# Mutating a nanobody against UPF0251 protein A2168_05600

The target, bacterial UPF0251 protein A2168_05600: MPRPRHCRRVARLPEANYYKPRGVPLSVLEEVMLTVDEFEAIRLTDLEGLYQADAAEKMNISRQTLGRILESAHKKIADALVHGKALLIKGGPIEINTEVSENAPPQRFGPGRRGEERGRGRCRRGPRGAGN

The starting nanobody, numbered sequentially along its chain: QVQLQESGGGLVQAGGSLRLSCTTSGLTFNDYVLSWFRQAPGEEREFVGAIRVPVDLTDYADSVKGRFTISRDNAKNTFYLQMNSLKTEDTAVYYCAARRPGPGYRGRLKNYWGQGTQVTVSS

All structures and outcomes here came from computational predictions, not measurements.

## Step 1: R52K, L57Y and P101I

These mutations loosened the binder's predicted hold on the target, so the starting design remained the running best. In the binder's CDR2 loop, Lys52 kept arginine's salt bridge to target Glu31, and both Lys52 and Tyr57 added packing against target Tyr18. In CDR3, Ile101 lay against target Glu30 and Glu31 but lost proline's backbone hydrogen bond to the latter, which may have outweighed the gains.

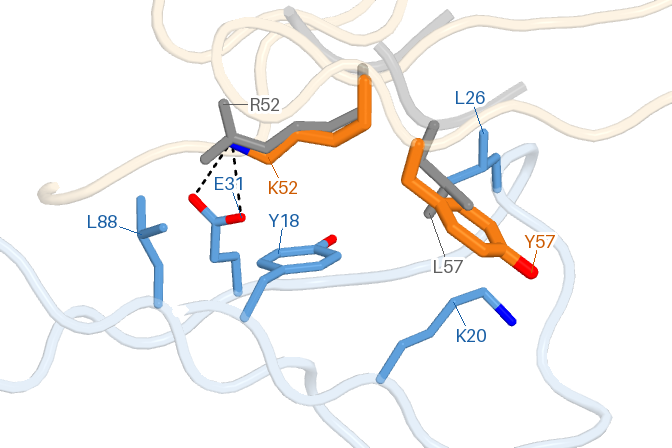
R52K and L57Y, with old side chains in gray, new ones in orange, and target residues including Tyr18, Leu26 and Glu31 in blue. In every panel, a dashed line is a polar contact in that particular model; the description keeps to bonds found in a majority of the models.

## Step 2: D59M and R99I

This mutant was expected to bind far less avidly than the running best. Binder Asp59 had hydrogen-bonded to the backbone of target Leu26, and binder Arg99 to that of Leu26 and Leu29. The variant could not be placed reliably, plausibly because hydrophobic side chains cannot replace those bonds.

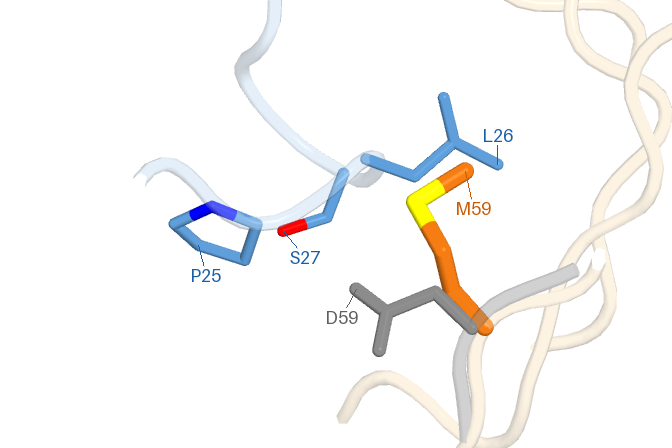
D59M overlaid on the earlier pose, beside target Pro25, Leu26 and Ser27.

## Step 3: P54S and L109F

The prediction classed this pair as affinity-enhancing, and it became the running best. Binder Phe109 rested on target Val28 and Glu30, as leucine had, while position 54 made no lasting contact before or after. Elsewhere, binder Val55 gained target Tyr18, and binder Asp31 lost its salt bridge to target Lys90. The aromatic ring may have covered its patch better, but neither mutation was tested alone.

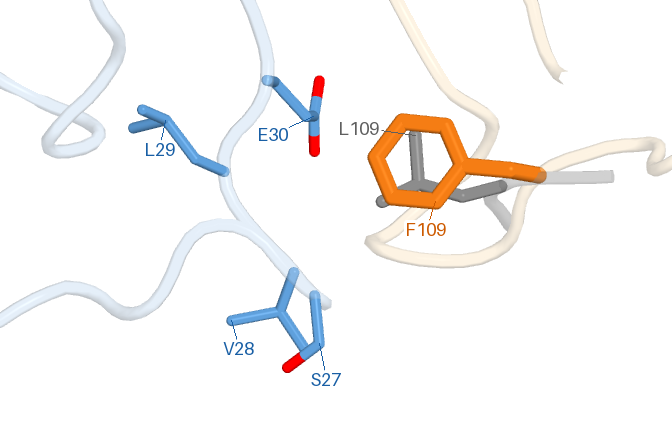
L109F beside target Val28 and Glu30.

## Step 4: A50L and P103S

A50L with P103S weakened the modelled grip and was set aside. Binder Leu50 reached target Ser27 as well as Leu26, which alanine already touched, while Ser103 lost proline's faint contacts. Binder Val33 and Arg52 both came off target Leu26, suggesting that the larger side chain crowded its neighbours in this setting.

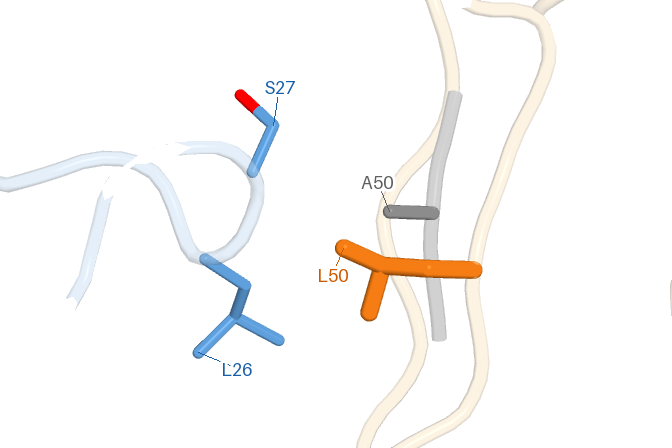
A50L with target Leu26 and Ser27.

## Step 5: V55I, G102Q and F109M

The triple mutant was predicted to bind less avidly than the running best. Binder Ile55 stayed on target Tyr18, and Gln102 gained a hydrogen bond to target Glu31. However, Met109 only grazed target Glu30, giving up the ring's packing there and on Val28, and binder Gly104 lost a backbone hydrogen bond to Glu30. Those losses probably cost more than the new bond supplied.

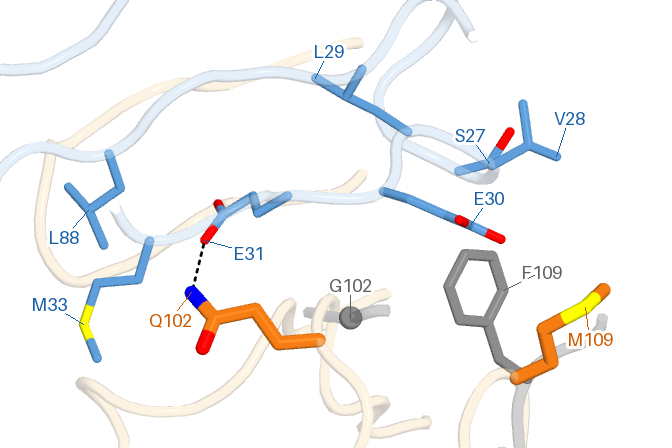
F109M and G102Q near target Val28, Glu30 and Glu31.

## Step 6: A50L and P101V

This pair was computed to be strongly affinity-reducing and was dropped. Binder Ala50 had sat against target Leu26, and Pro101 had shared a backbone hydrogen bond with target Glu31. Both sites may have been disturbed, but no trustworthy pose emerged to show how.

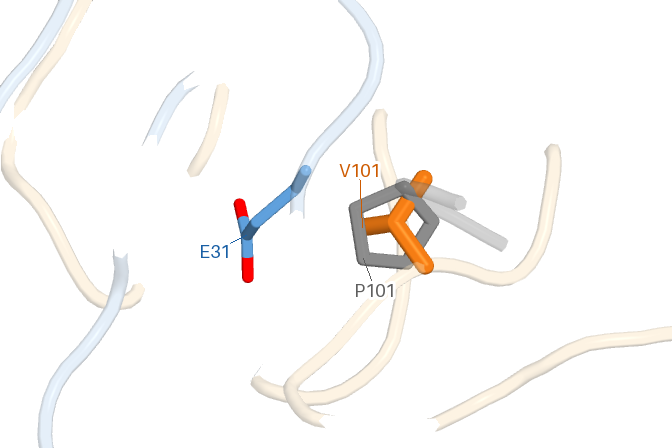
P101V superimposed on the earlier pose, next to target Glu31.

## Step 7: D31E, P101D and G102S

Together these left the predicted hold far looser than the running best's, with no dependable placement. Binder Asp31 and Gly102 had only brushed the target, whereas Pro101 had lain against target Glu31. An aspartate there could have repelled that glutamate, though the other mutations may have contributed.

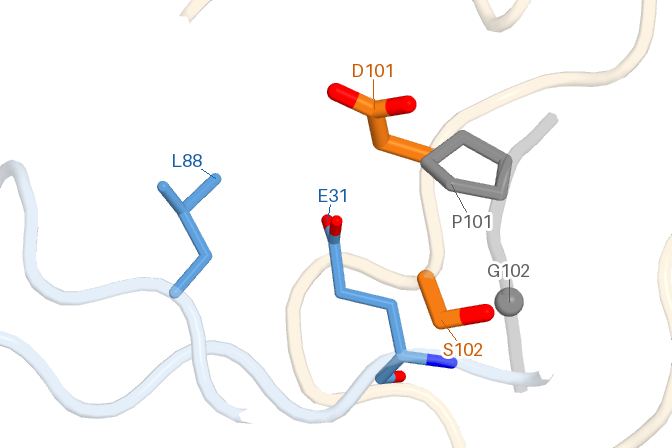
P101D and G102S with target Glu31 and Leu88.

## Step 8: R52L, P101V and F109L

This mutant was expected to bind much less avidly than the running best, and its pose was uncertain. Leucine could not reproduce binder Arg52's salt bridge to target Glu31, a likely cost. Meanwhile, Val101 replaced another partner of that glutamate, and Leu109 removed the ring lying on target Val28 and Glu30.

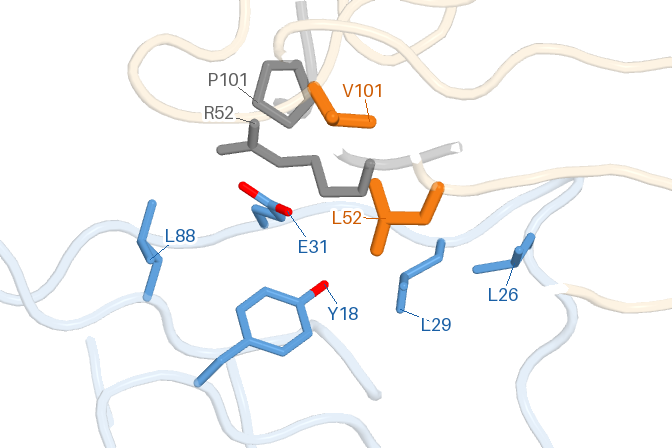
R52L and P101V near target Tyr18, Leu26 and Glu31.

## Step 9: V33I, R52H and N111Y

The predicted effect was affinity-enhancing, and all three were carried forward. Binder His52 kept arginine's contact with target Leu26, added Tyr18, and traded the salt bridge to Glu31 for a hydrogen bond. Binder Ile33 touched target Leu26 more lightly than valine had, and Tyr111 just reached target Ser27. A compact polar ring may suit this partly aromatic, partly acidic site, although the gain belonged to the trio.

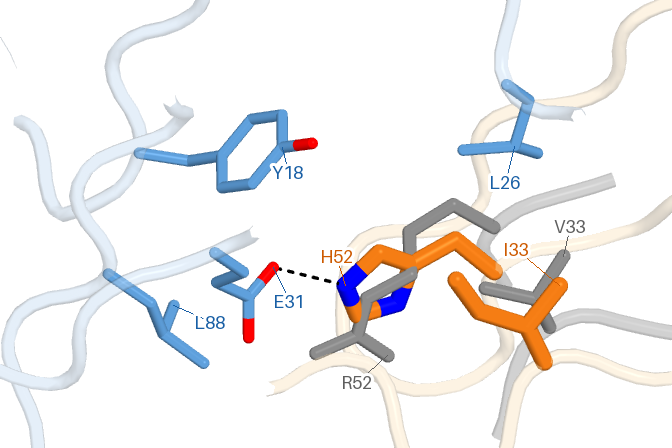
R52H and V33I among target Tyr18, Leu26 and Glu31.

## Step 10: A50V, D59H and P103N

These mutations greatly slackened the modelled hold and were discarded. No convincing complex formed. Binder Pro103 had been peripheral, but Ala50 and Asp59 had both met target Leu26, so extra bulk there may have disrupted the packing and the hydrogen bond to its backbone.

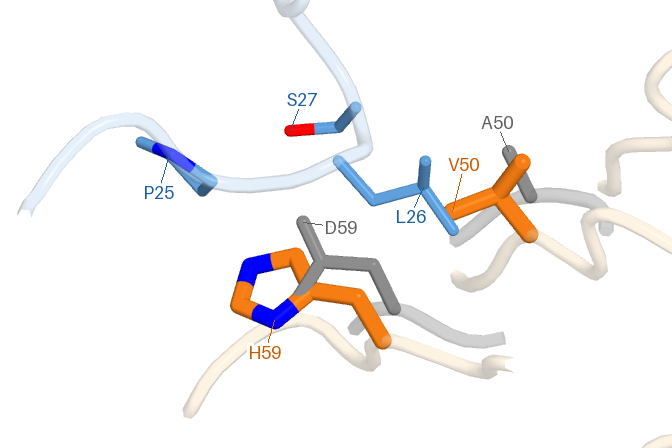
D59H and A50V beside target Pro25, Leu26 and Ser27.

## Step 11: H52L, G102N and P103Y

The mutant was predicted to bind far less avidly than the running best. Binder Leu52 retained target Leu26 but lost histidine's contact with Tyr18 and hydrogen bond to Glu31. Binder Asn102 and Tyr103 pressed more closely on target Glu31 and Glu30, respectively, which apparently could not compensate.

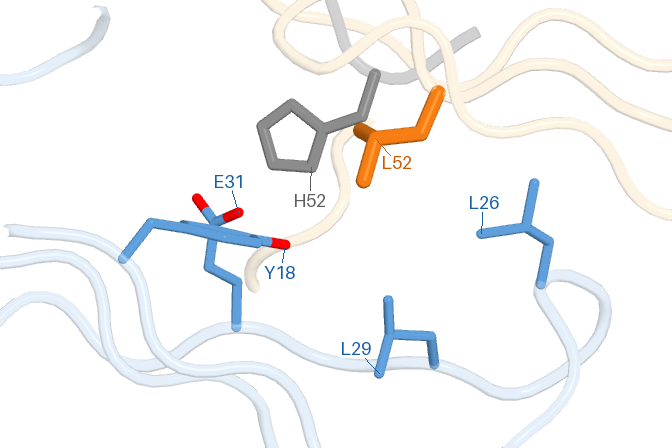
H52L with target Tyr18, Leu26 and Glu31.

## Step 12: R99P, P101R and G102K

This set was computed to be sharply affinity-reducing and was not kept. Positive charges near target Glu30 and Glu31 might seem attractive, but the binder found no reliable position. Proline at binder position 99 removed the arginine that had bonded to the target's backbone, and it may also have reshaped CDR3.

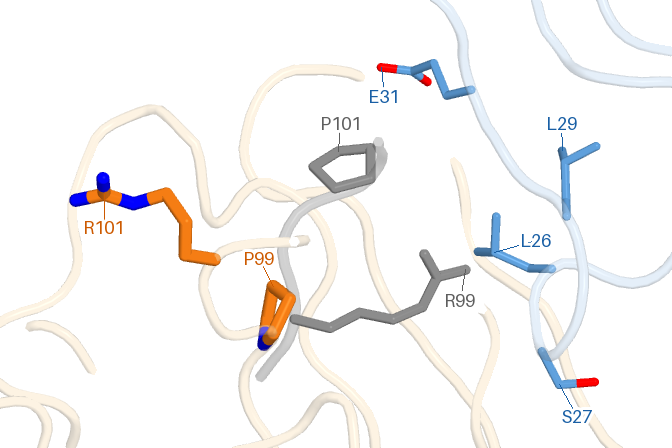
P101R and R99P overlaid on the earlier pose, with target Leu26, Leu29 and Glu31.

## Step 13: I51Q and D56N

These left the predicted hold about as it was, and the running best stayed. Binder Gln51 gained a glancing contact with target Leu26, while Asn56 lost aspartate's contact with target Arg114. Either both changes mattered little or they offset each other.

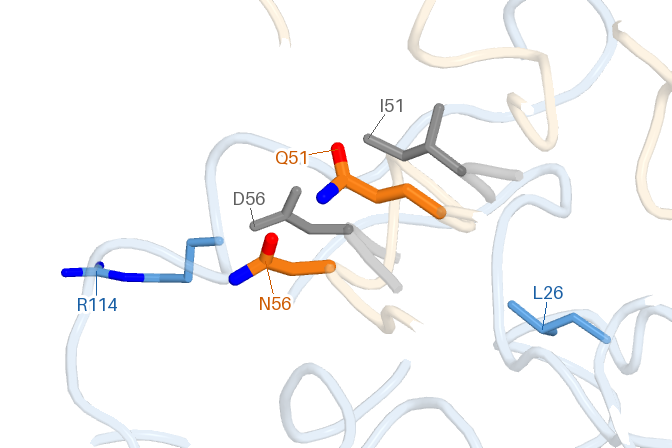
I51Q and D56N with target Leu26 and Arg114.

## Step 14: H52Y, L57Y and D59I

This variant was expected to bind much less avidly than the running best, and it lacked a credible pose. Binder His52 and Leu57 had both rested on target Tyr18 and Leu26, where two tyrosines might have been too bulky. Ile59 also lacked aspartate's means of hydrogen-bonding to the target backbone.

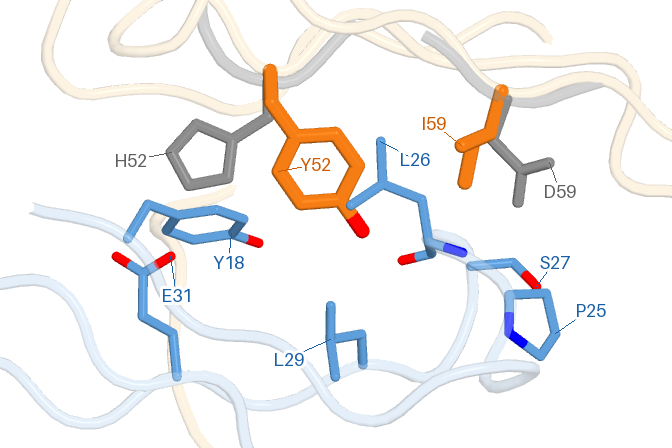
H52Y and D59I placed on the earlier pose, near target Tyr18, Leu26 and Glu31.

## Step 15: A50K, R99W and G102H

The prediction marked these as heavily affinity-reducing, and they were dropped. With no secure placement, the cause was uncertain. Binder Lys50 brought a charge where alanine had met hydrophobic target Leu26, Trp99 replaced the backbone-binding arginine, and His102 put bulk where a flexible glycine had been.

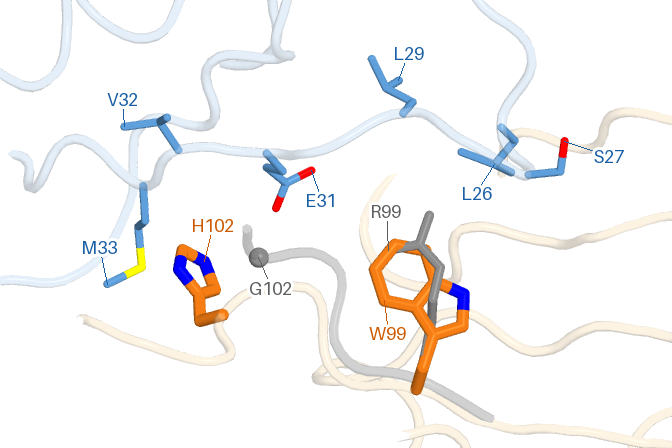
R99W and G102H superimposed on the earlier pose, with target Leu26, Leu29 and Glu31.

## Step 16: A50L, P101V and Y105R

These mutations tightened the predicted hold and gave a new running best, in a shifted pose. Binder Val101 left proline's place at target Glu31 for Met33, Leu88 and Lys90, whose nonpolar portions plausibly suited valine. Binder Gly102 now supplied a backbone hydrogen bond to Glu31. Leu50 spanned target Leu26 and Ser27, while position 105 still made no lasting contact.

Binder Asp31 regained its salt bridge to target Lys90, and His52 exchanged target Leu26 for Leu88. Binder Leu57 and Arg99 let go of target Lys20 and Leu29, respectively. A50L and P101V had fared very poorly in step 6, so their value seemingly depended on the step 9 mutations, Y105R, or both.

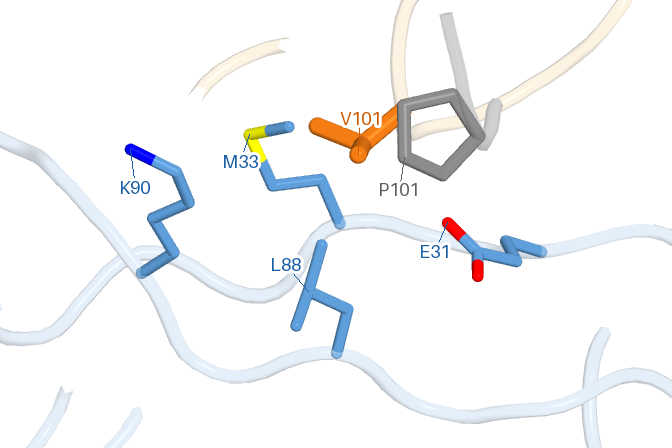
P101V with the old binder laid onto the new pose, near target Glu31, Met33, Leu88 and Lys90.

## What this target wants from a binder

The overall best came from step 16 and was predicted to bind far better than the start. It carried V33I, A50L, R52H, P54S, P101V, Y105R, L109F and N111Y.

Its sequence: QVQLQESGGGLVQAGGSLRLSCTTSGLTFNDYILSWFRQAPGEEREFVGLIHVSVDLTDYADSVKGRFTISRDNAKNTFYLQMNSLKTEDTAVYYCAARRVGPGRRGRFKYYWGQGTQVTVSS

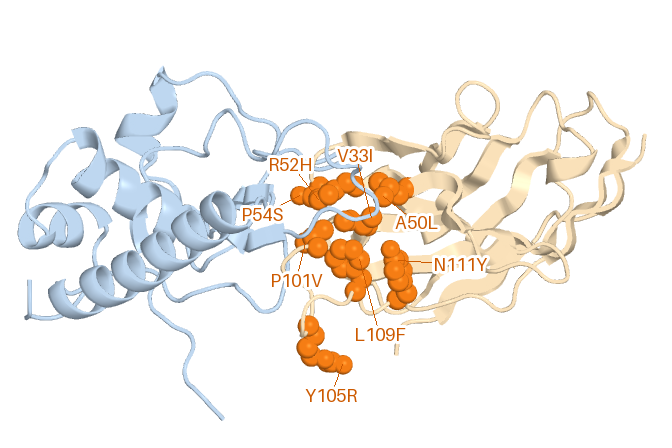
The final complex, with the target pale blue, the binder pale orange, and side chains that differ from the start as orange spheres.

The predictions favored a binder that gripped the target's loop around Leu26 through both packing and hydrogen bonds. In the confidently modelled final interface, binder Phe47, Leu50 and Leu57 covered target Leu26 and Ser27 between them, while binder Asp59 and Arg99 bonded to the Leu26 backbone. An aromatic Phe109 lay across target Val28 and Glu30.

Beside that loop, they favored a compact polar ring at binder position 52 and glycine at 102, both hydrogen-bonding to target Glu31. Hydrophobic binder Val55 and Leu57 met target Tyr18, a small hydrophobe at 101 met target Met33 and Leu88, and acidic binder Asp31 paired with target Lys90.

They disfavored every variant that replaced binder Asp59, Arg99 or Gly102, put leucine at 52, or placed a charge at 101. Those mutations always came with others, so they are cautions rather than rules, and a mutation that disappoints in one setting may deserve another try once its neighbours have changed.